# Antibody mutations against a glutaredoxin domain-containing protein

The target is a glutaredoxin domain-containing protein from Bacillota: MNKVEIYSSDTCGYCQEAKSFFRENNVEYIEHNISKDMEARKELMKKGYMSVPVIVINEEEIVGFNKEKIASALNL

The starting antibody Fv, numbered sequentially along each chain, is: VH: QVQLVQSGAEVKKPGASVKVSCKASGYTSTNVLINWMRQAPGQGLEWMGWIDLLDGDTTYADKFQGRVTFTLDTSISTAYMELSRLRSDDTAVYYCARFILFSPEEQYWGQGTLVTVSS VL: DVVMTQSPLSLPVTLGQPASISCRSSQSLQADPDRTLLHWYLQKPGQSPQLLIYLASKRLSGVPDRFSGSGSGTDFTLKISRVEAEDVGVYYCMQSIKFPLTFGQGTKLEIK

Backbone model:
Amino acid sequence: MNKVEIYSSDTCGYCQEAKSFFRENNVEYIEHNISKDMEARKELMKKGYMSVPVIVINEEEIVGFNKEKIASALNL
Amino acid sequence: QVQLVQSGAEVKKPGASVKVSCKASGYTSTNVLINWMRQAPGQGLEWMGWIDLLDGDTTYADKFQGRVTFTLDTSISTAYMELSRLRSDDTAVYYCARFILFSPEEQYWGQGTLVTVSS
Amino acid sequence: DVVMTQSPLSLPVTLGQPASISCRSSQSLQADPDRTLLHWYLQKPGQSPQLLIYLASKRLSGVPDRFSGSGSGTDFTLKISRVEAEDVGVYYCMQSIKFPLTFGQGTKLEIK
Repeated sequence: MNKVEIYSSDTCGYCQEAKSFFRENNVEYIEHNISKDMEARKELMKKGYMSVPVIVINEEEIVGFNKEKIASALNL
Repeated sequence: QVQLVQSGAEVKKPGASVKVSCKASGYTSTNVLINWMRQAPGQGLEWMGWIDLLDGDTTYADKFQGRVTFTLDTSISTAYMELSRLRSDDTAVYYCARFILFSPEEQYWGQGTLVTVSS
Repeated sequence: DVVMTQSPLSLPVTLGQPASISCRSSQSLQADPDRTLLHWYLQKPGQSPQLLIYLASKRLSGVPDRFSGSGSGTDFTLKISRVEAEDVGVYYCMQSIKFPLTFGQGTKLEIK
């Protein structure tokens, strides 16, 4: 069972593609939308990132919608 | 149109502190970070940290943690970098740069401030 | 920390000839399919660094088309198709995938 989180924004096209990919593969995820949640934005920056999406799968942090890396981490 | 103007060159003795100012003009934007970098003579660029213009949150590079402080005076659109307990190897040109979070093409650099540390 | 390694560190070039600068990162800078978080700067003598290429291959507005960037993953190249006198200075690559922001050591381009 995978723990999946995504840091996203309202204007991020690849964030929407990543979320669609998760839904199409029946992957449950927690969304941290930095456009709506200032603490999520601060959390992302504490992690050291300047971009969205950032996807966390079982503590592995993946920058961007890197479909191959995400699928591999999910054993898809 | 954004322009960043830094304070003038400084000469300091070892053990002193220096405070460099960085004034932005012609600016309105969200998600702005003021980054601070330095460049020792004949050397490359080194990132020192950033301050978030939204709320004044700071992140310092590990090397400078405990010696550097970034502050803002929003009433005059000015960011400050203060470096304490100066050593001769702190001699460098110090740059501020305005970055827009998530838009790497939007960068504006100040002209640089030479800080010389000598006895 | 992401380590950025440039080569060569010194690059003498004859006017009108091509130049090529290599940059390698200690980890992949690939984010989204069309977004690699690698940027190139030129620092002309006595000036601040100026952005030339962002996201590995995109020229900033106003940058001449003789400059081109390429590469993905961990290996990147900046090319100048025909070097002009105004191109003299030090070229840096920089990664923005994760803080701390880190730069290559610089490549000093000179006219020989």

All structures and binding effects described here are computed, and none has been measured.

## Trial 1

What does VH D52Q + VL D32E do to the strength of the complex?

It is predicted to weaken it greatly, so the starting design stays. There, VH D52 forms a salt bridge with target R41, while VL D32 rests against target Y14 and G64 and hydrogen bonds to the backbone of target F65. The variant cannot be placed reliably on the target. Glutamine lacks the charge that pairs with arginine, a plausible cost, but this trial cannot separate the two mutations.

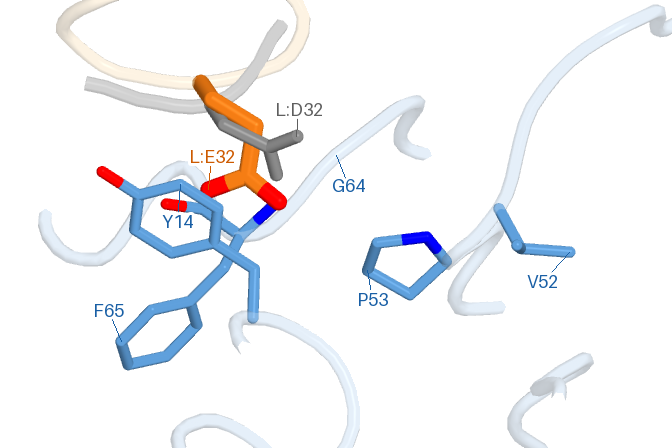
VL D32E is laid onto the earlier design's pose, with the old side chain gray, the new one orange and target Y14, V52, P53, G64 and F65 blue. Here and below, any dashes link polar atoms that lie close in one sampled model; the text follows the consensus of the predictions, so the two can differ.

## Trial 2

How does VH L33M + VH D52W affect recognition of the target?

Predicted recognition suffers badly, and both mutations are dropped. VH L33 originally lies against target M45, and VH D52 pairs with target R41. No dependable pose emerges for the variant. Replacing a small acid with bulky, neutral tryptophan again removes the charge facing R41, which suggests that the salt bridge matters, although the methionine may also contribute.

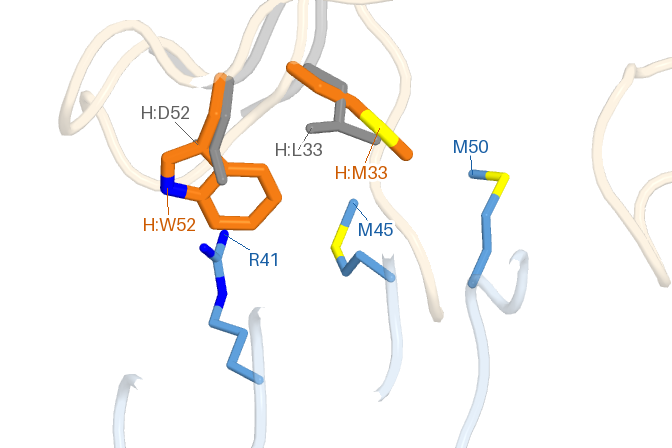
VH L33M + VH D52W is laid onto the earlier design's pose beside target R41, M45 and M50.

## Trial 3

Does VL D34M + VL K98R affect how the antibody binds?

It seems to: modelled binding weakens sharply, and the starting design remains. VL D34 both touches and hydrogen bonds to target Y14, while VL K98 lies along target G48 and Y49. The variant's contacts are too uncertain to describe. Methionine is a poor substitute for aspartate as a hydrogen bond acceptor, which could explain the loss, though neither mutation is isolated here.

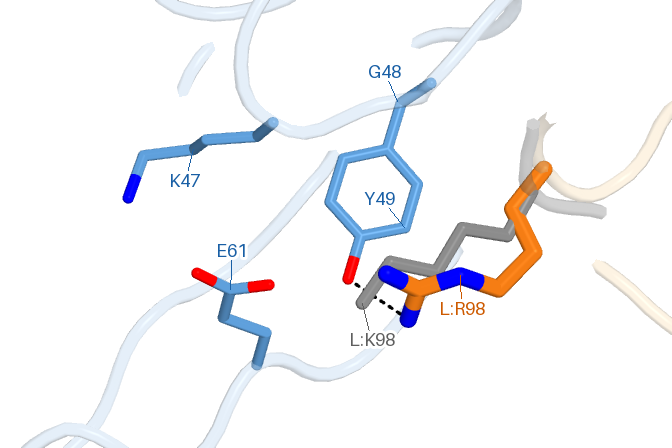
VL K98R is shown with target K47, G48, Y49 and E61.

## Trial 4

What is the expected affinity change for VH L54E + VL D32Y?

A large decrease is expected, so neither mutation is kept. VH L54 makes a nonpolar contact with target M38, and VL D32 accepts a hydrogen bond from the backbone of target F65. Without a trustworthy pose for the variant, the cause is open: glutamate may put charge against a greasy surface, tyrosine may be too bulky beside target Y14 and G64, or both.

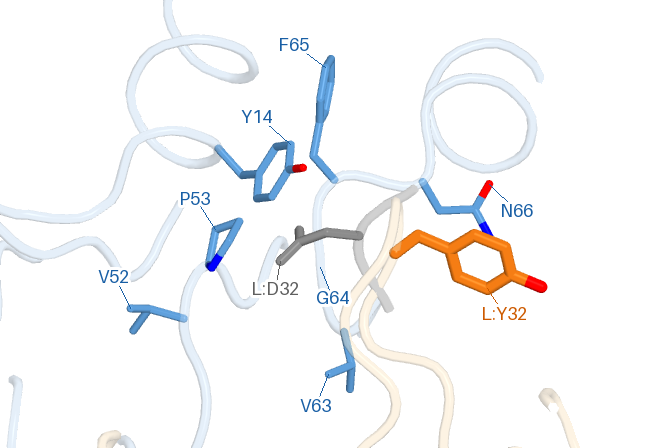
VL D32Y appears among target residues including Y14, G64, F65 and N66.

## Trial 5

Is it true that with VL D34W the antibody no longer binds as well as the best design so far?

True: it is predicted to bind far less well, and the mutation is discarded. The variant has no reliable placement, and this time a single mutation is responsible. Tryptophan is much larger than aspartate and cannot accept its hydrogen bond from target Y14. Together with trial 3, this suggests that the position needs a small polar partner for that tyrosine.

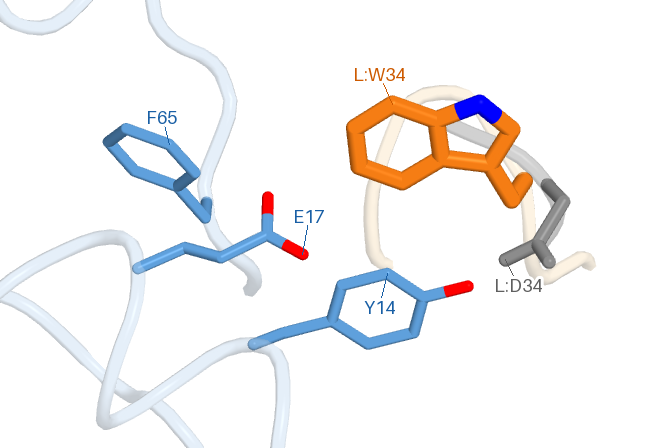
VL D34W is shown near target Y14, E17 and F65.

## Trial 6

Does VL I97L + VL K98R retain, exceed or fall short of the binding of the best design so far?

It retains about the same predicted binding and is not adopted. VL L97 touches target V63, as isoleucine does. VL R98 keeps the contact with target Y49, gives up G48, and adds hydrogen bonds to Y49 and the backbone of target K47. These bonds bring no evident net gain, perhaps because they replace bonds to water. The tolerance of arginine here also points to VL D34M as the likelier problem in trial 3.

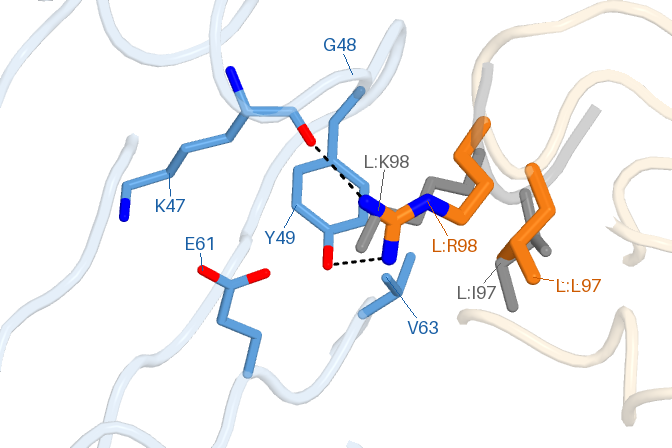
VL I97L + VL K98R is shown with target K47, G48, Y49, E61 and V63.

## Trial 7

What does VL A31I + VL D32E do to the strength of the complex?

It strengthens the modelled complex, and this variant becomes the best design so far. In CDR-L1, VL I31 reaches target G64 as well as the V63 that alanine touches. VL E32 keeps the aspartate's contacts and backbone hydrogen bond, and now also lies against target F65. The longer side chains seem to cover this patch better, although the salt bridge from VH D57 to target K42 disappears. With VL D32E accommodated here, VH D52Q looks the likelier cause of the loss in trial 1.

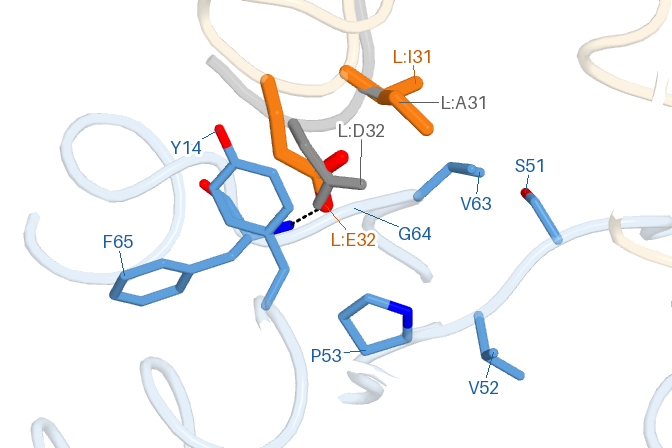
VL A31I + VL D32E appears beside target residues including Y14, V63, G64 and F65.

## Trial 8

How does VL S96D affect recognition of the target?

Predicted recognition looks essentially the same, so serine stays. Either residue only grazes target M50, which probably leaves the new charge little to interact with. Elsewhere, VH F102 loses touch with target L44 and VL P33 with target Y14, at no apparent cost.

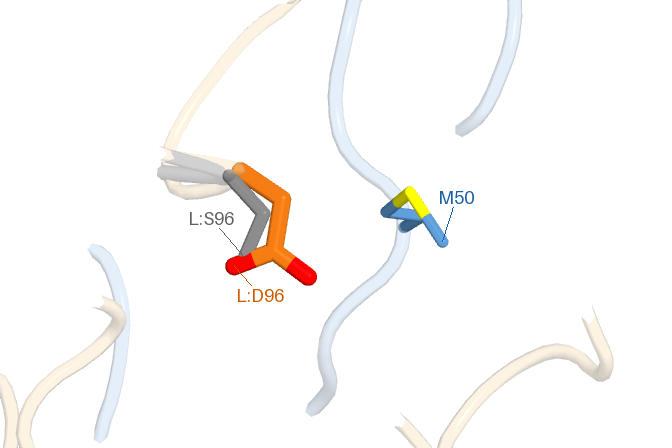
VL S96D is shown with target M50.

## Trial 9

Does VL R35N affect how the antibody binds?

It seems to: computed binding becomes much weaker, and arginine is retained. VL R35 hydrogen bonds to the backbone of target V52, whereas the variant yields no dependable pose. Asparagine can also donate hydrogen bonds, but it is probably too short to reach this target loop.

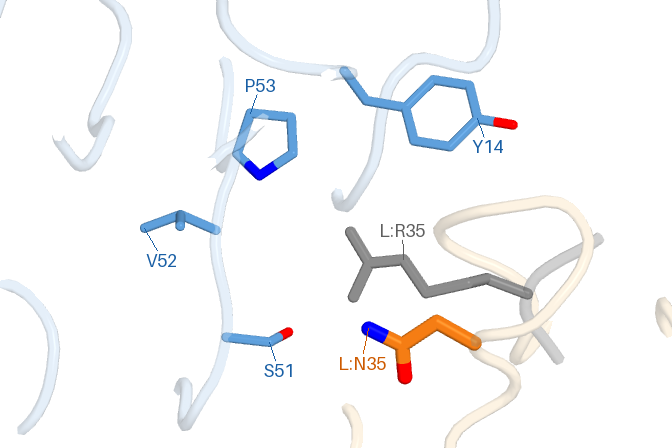
VL R35N is shown near target Y14, S51, V52 and P53.

## Trial 10

What is the expected affinity change for VH V32E?

There is none to speak of in the prediction, and valine stays. Both valine and glutamate make only marginal contact with target R41, and no salt bridge appears. An acid near an arginine evidently needs suitable geometry to help. The contact between VL P33 and target Y14 again lapses without a clear penalty.

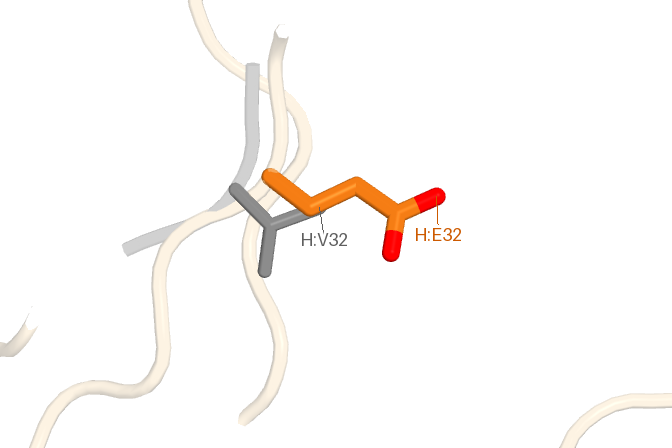
VH V32E is shown with no target residue close enough to be drawn.

## Trial 11

Is it true that with VH F102L the antibody no longer binds as well as the best design so far?

False: it is predicted to bind better, and the mutation is carried forward. In CDR-H3, VH F102 touches target I34, L44, M50, S51 and V52, of which leucine keeps I34, S51 and V52. VL P33 also parts from target Y14, and VL F99 from target M45. These losses do not explain the gain, though a smaller nonpolar side chain may fit against the target loops with less strain.

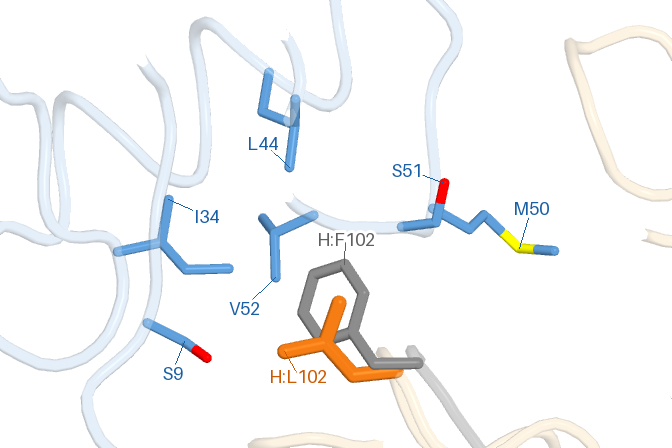
VH F102L appears among target S9, I34, L44, M50, S51 and V52.

## Trial 12

Does VL S96D, now alongside VH L102, retain, exceed or fall short of the binding of the best design so far?

It retains roughly the same computed binding and is left out. Aspartate, like serine, merely brushes target M50. The matching result in two backgrounds suggests that this position contributes little directly.

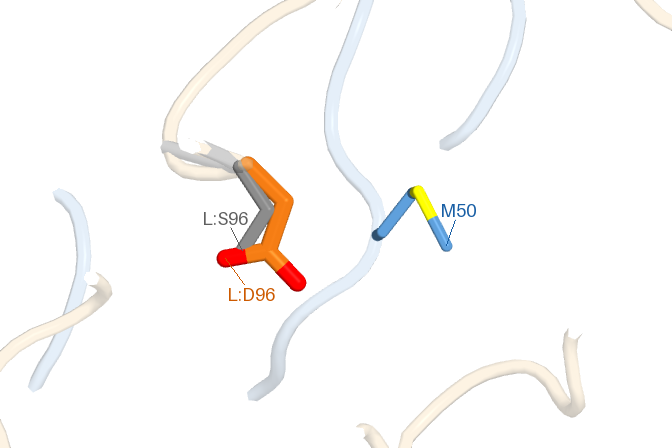
VL S96D is shown beside target M50.

## Trial 13

What does VH T30S do to the strength of the complex?

Nothing notable is predicted, so threonine stays. The backbone of VH T30 hydrogen bonds to target R41, while serine leaves only a faint contact. That bond may be dispensable because VH N31 and VH D52 also hold the arginine.

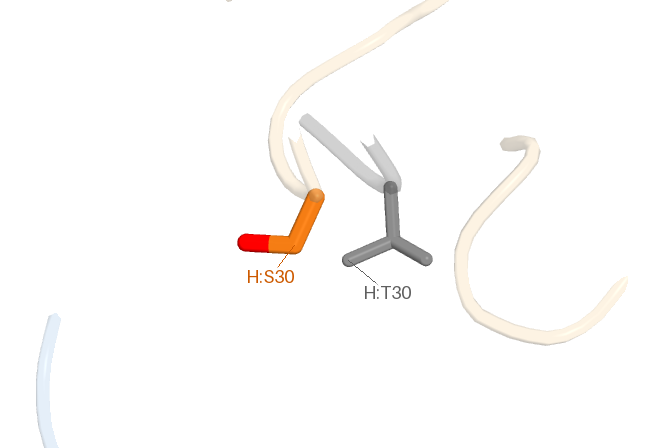
VH T30S is shown with no target residue near enough to appear.

## Trial 14

How does VH W50L affect recognition of the target?

Predicted recognition improves, and the mutation joins the best design so far. VH W50, in CDR-H2, lies against target M45, while leucine makes no lasting target contact. VL F99 regains its contact with target M45, and VL K98 loses its contact with target G48. Removing the large ring may let neighbouring residues settle better around the methionine, which would make the benefit indirect.

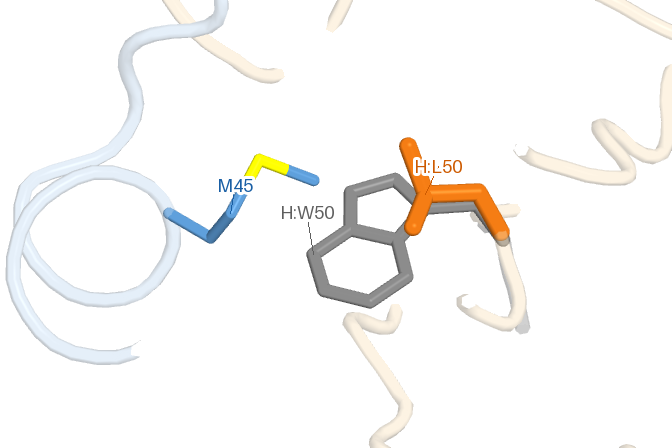
VH W50L is shown with target M45.

## Trial 15

Does VL P33A affect how the antibody binds?

It does not appear to in the model, and proline stays. By now VL P33 only skims target Y14, and alanine has no persistent target contact. The proline ring seems unnecessary for either packing or loop shape.

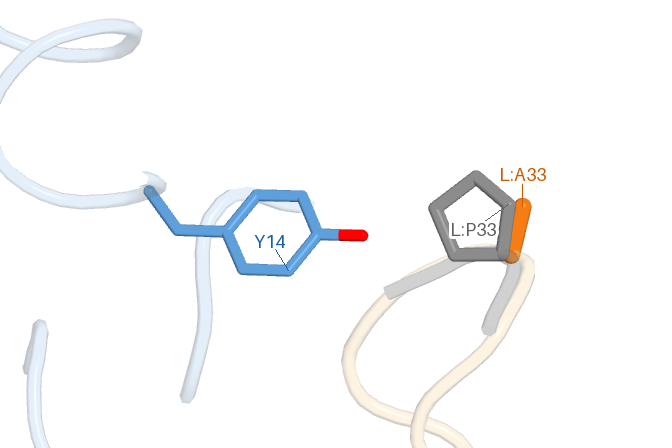
VL P33A is shown near target Y14.

## Trial 16

What is the expected affinity change for VH L53P + VL I31A?

A decrease is expected, and the pair is rejected. VL A31 still touches target V63 but no longer reaches G64, and VL D34 stops packing against target Y14. New contacts from VH L33 and VH F99 to target M50 do not make up the difference. The result fits a useful role for VL I31. However, although neither residue at VH position 53 steadily touches the target, proline could distort CDR-H2.

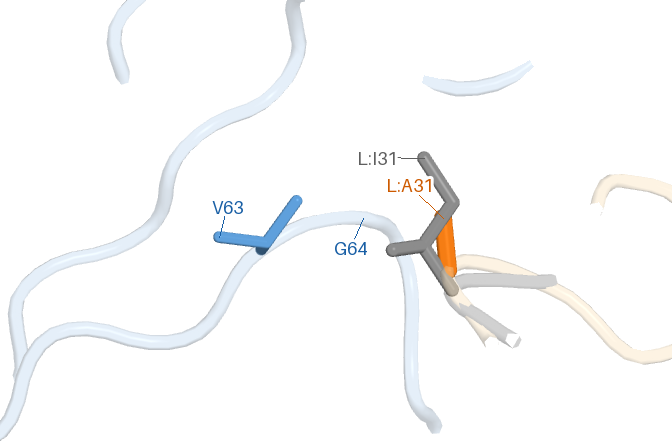
VL I31A is shown with target V63 and G64.

## Trial 17

Is it true that with VL E32D + VL R35N the antibody no longer binds as well as the best design so far?

True: predicted binding is weaker, so neither mutation is kept. VL D32 retains contact with target Y14 but loses G64 and F65, including the hydrogen bond. VL N35 loses the bond to target V52 and scarcely meets Y14. The loop seems to shift, as VL I31 trades its contact with target G64 for a backbone bond to F65, and VL P33 returns to target Y14. Shorter reach plausibly explains the decline, but why it is milder than with VL R35N alone, in an earlier background, is unclear.

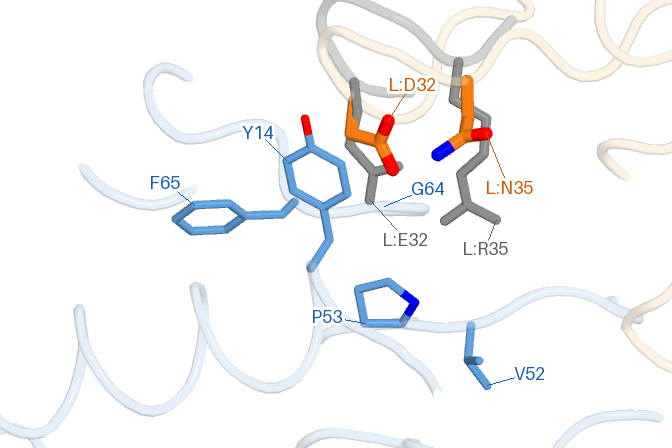
VL E32D + VL R35N appears with target Y14, V52, P53, G64 and F65.

## The final design and what the target wants

The best design overall carries VH W50L + VH F102L + VL A31I + VL D32E. It is predicted to bind far better than the starting design, and its interface is modelled with confidence.

Its sequence is: VH: QVQLVQSGAEVKKPGASVKVSCKASGYTSTNVLINWMRQAPGQGLEWMGLIDLLDGDTTYADKFQGRVTFTLDTSISTAYMELSRLRSDDTAVYYCARFILLSPEEQYWGQGTLVTVSS VL: DVVMTQSPLSLPVTLGQPASISCRSSQSLQIEPDRTLLHWYLQKPGQSPQLLIYLASKRLSGVPDRFSGSGSGTDFTLKISRVEAEDVGVYYCMQSIKFPLTFGQGTKLEIK

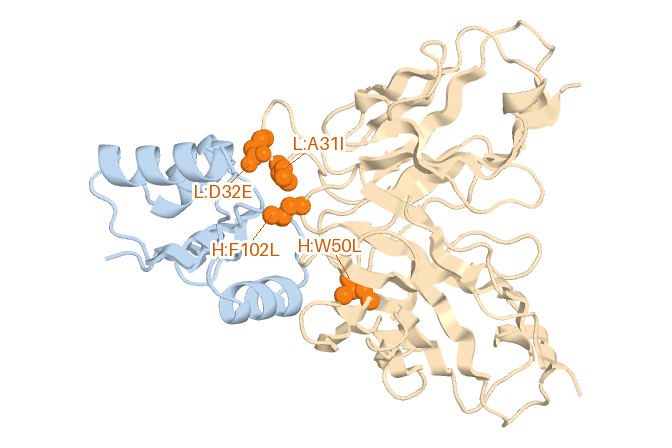
The whole final complex is shown with the target pale blue, the antibody pale orange and the side chains that differ from the start as orange spheres.

Along the target's helix, the predictions favor acids at VH D52 and VH D55 to pair with target R41 and K42, with VH N31 adding a hydrogen bond to R41. Nonpolar side chains cover the target's methionines: VH L54 meets M38, VH L33 meets M45, VL L101 meets M50, and VH L101 and VL F99 span M45 and M50. Leucine is favored over the original aromatic residues at VH positions 50 and 102, even though it touches less of the target.

In CDR-L1, the predictions favor VL I31 and VL E32 together against target V63, G64 and F65, a small acceptor at VL D34 for target Y14, and the long donor VL R35 for the backbone of target V52.

They argue against enlarging VL D34 or shortening VL R35. Paired mutations also caution, less conclusively, against neutralizing VH D52, charging VH L54, or placing proline at VH position 53 or tyrosine at VL position 32. Extra acids at the fringe, at VH V32 or VL S96, bring no predicted benefit.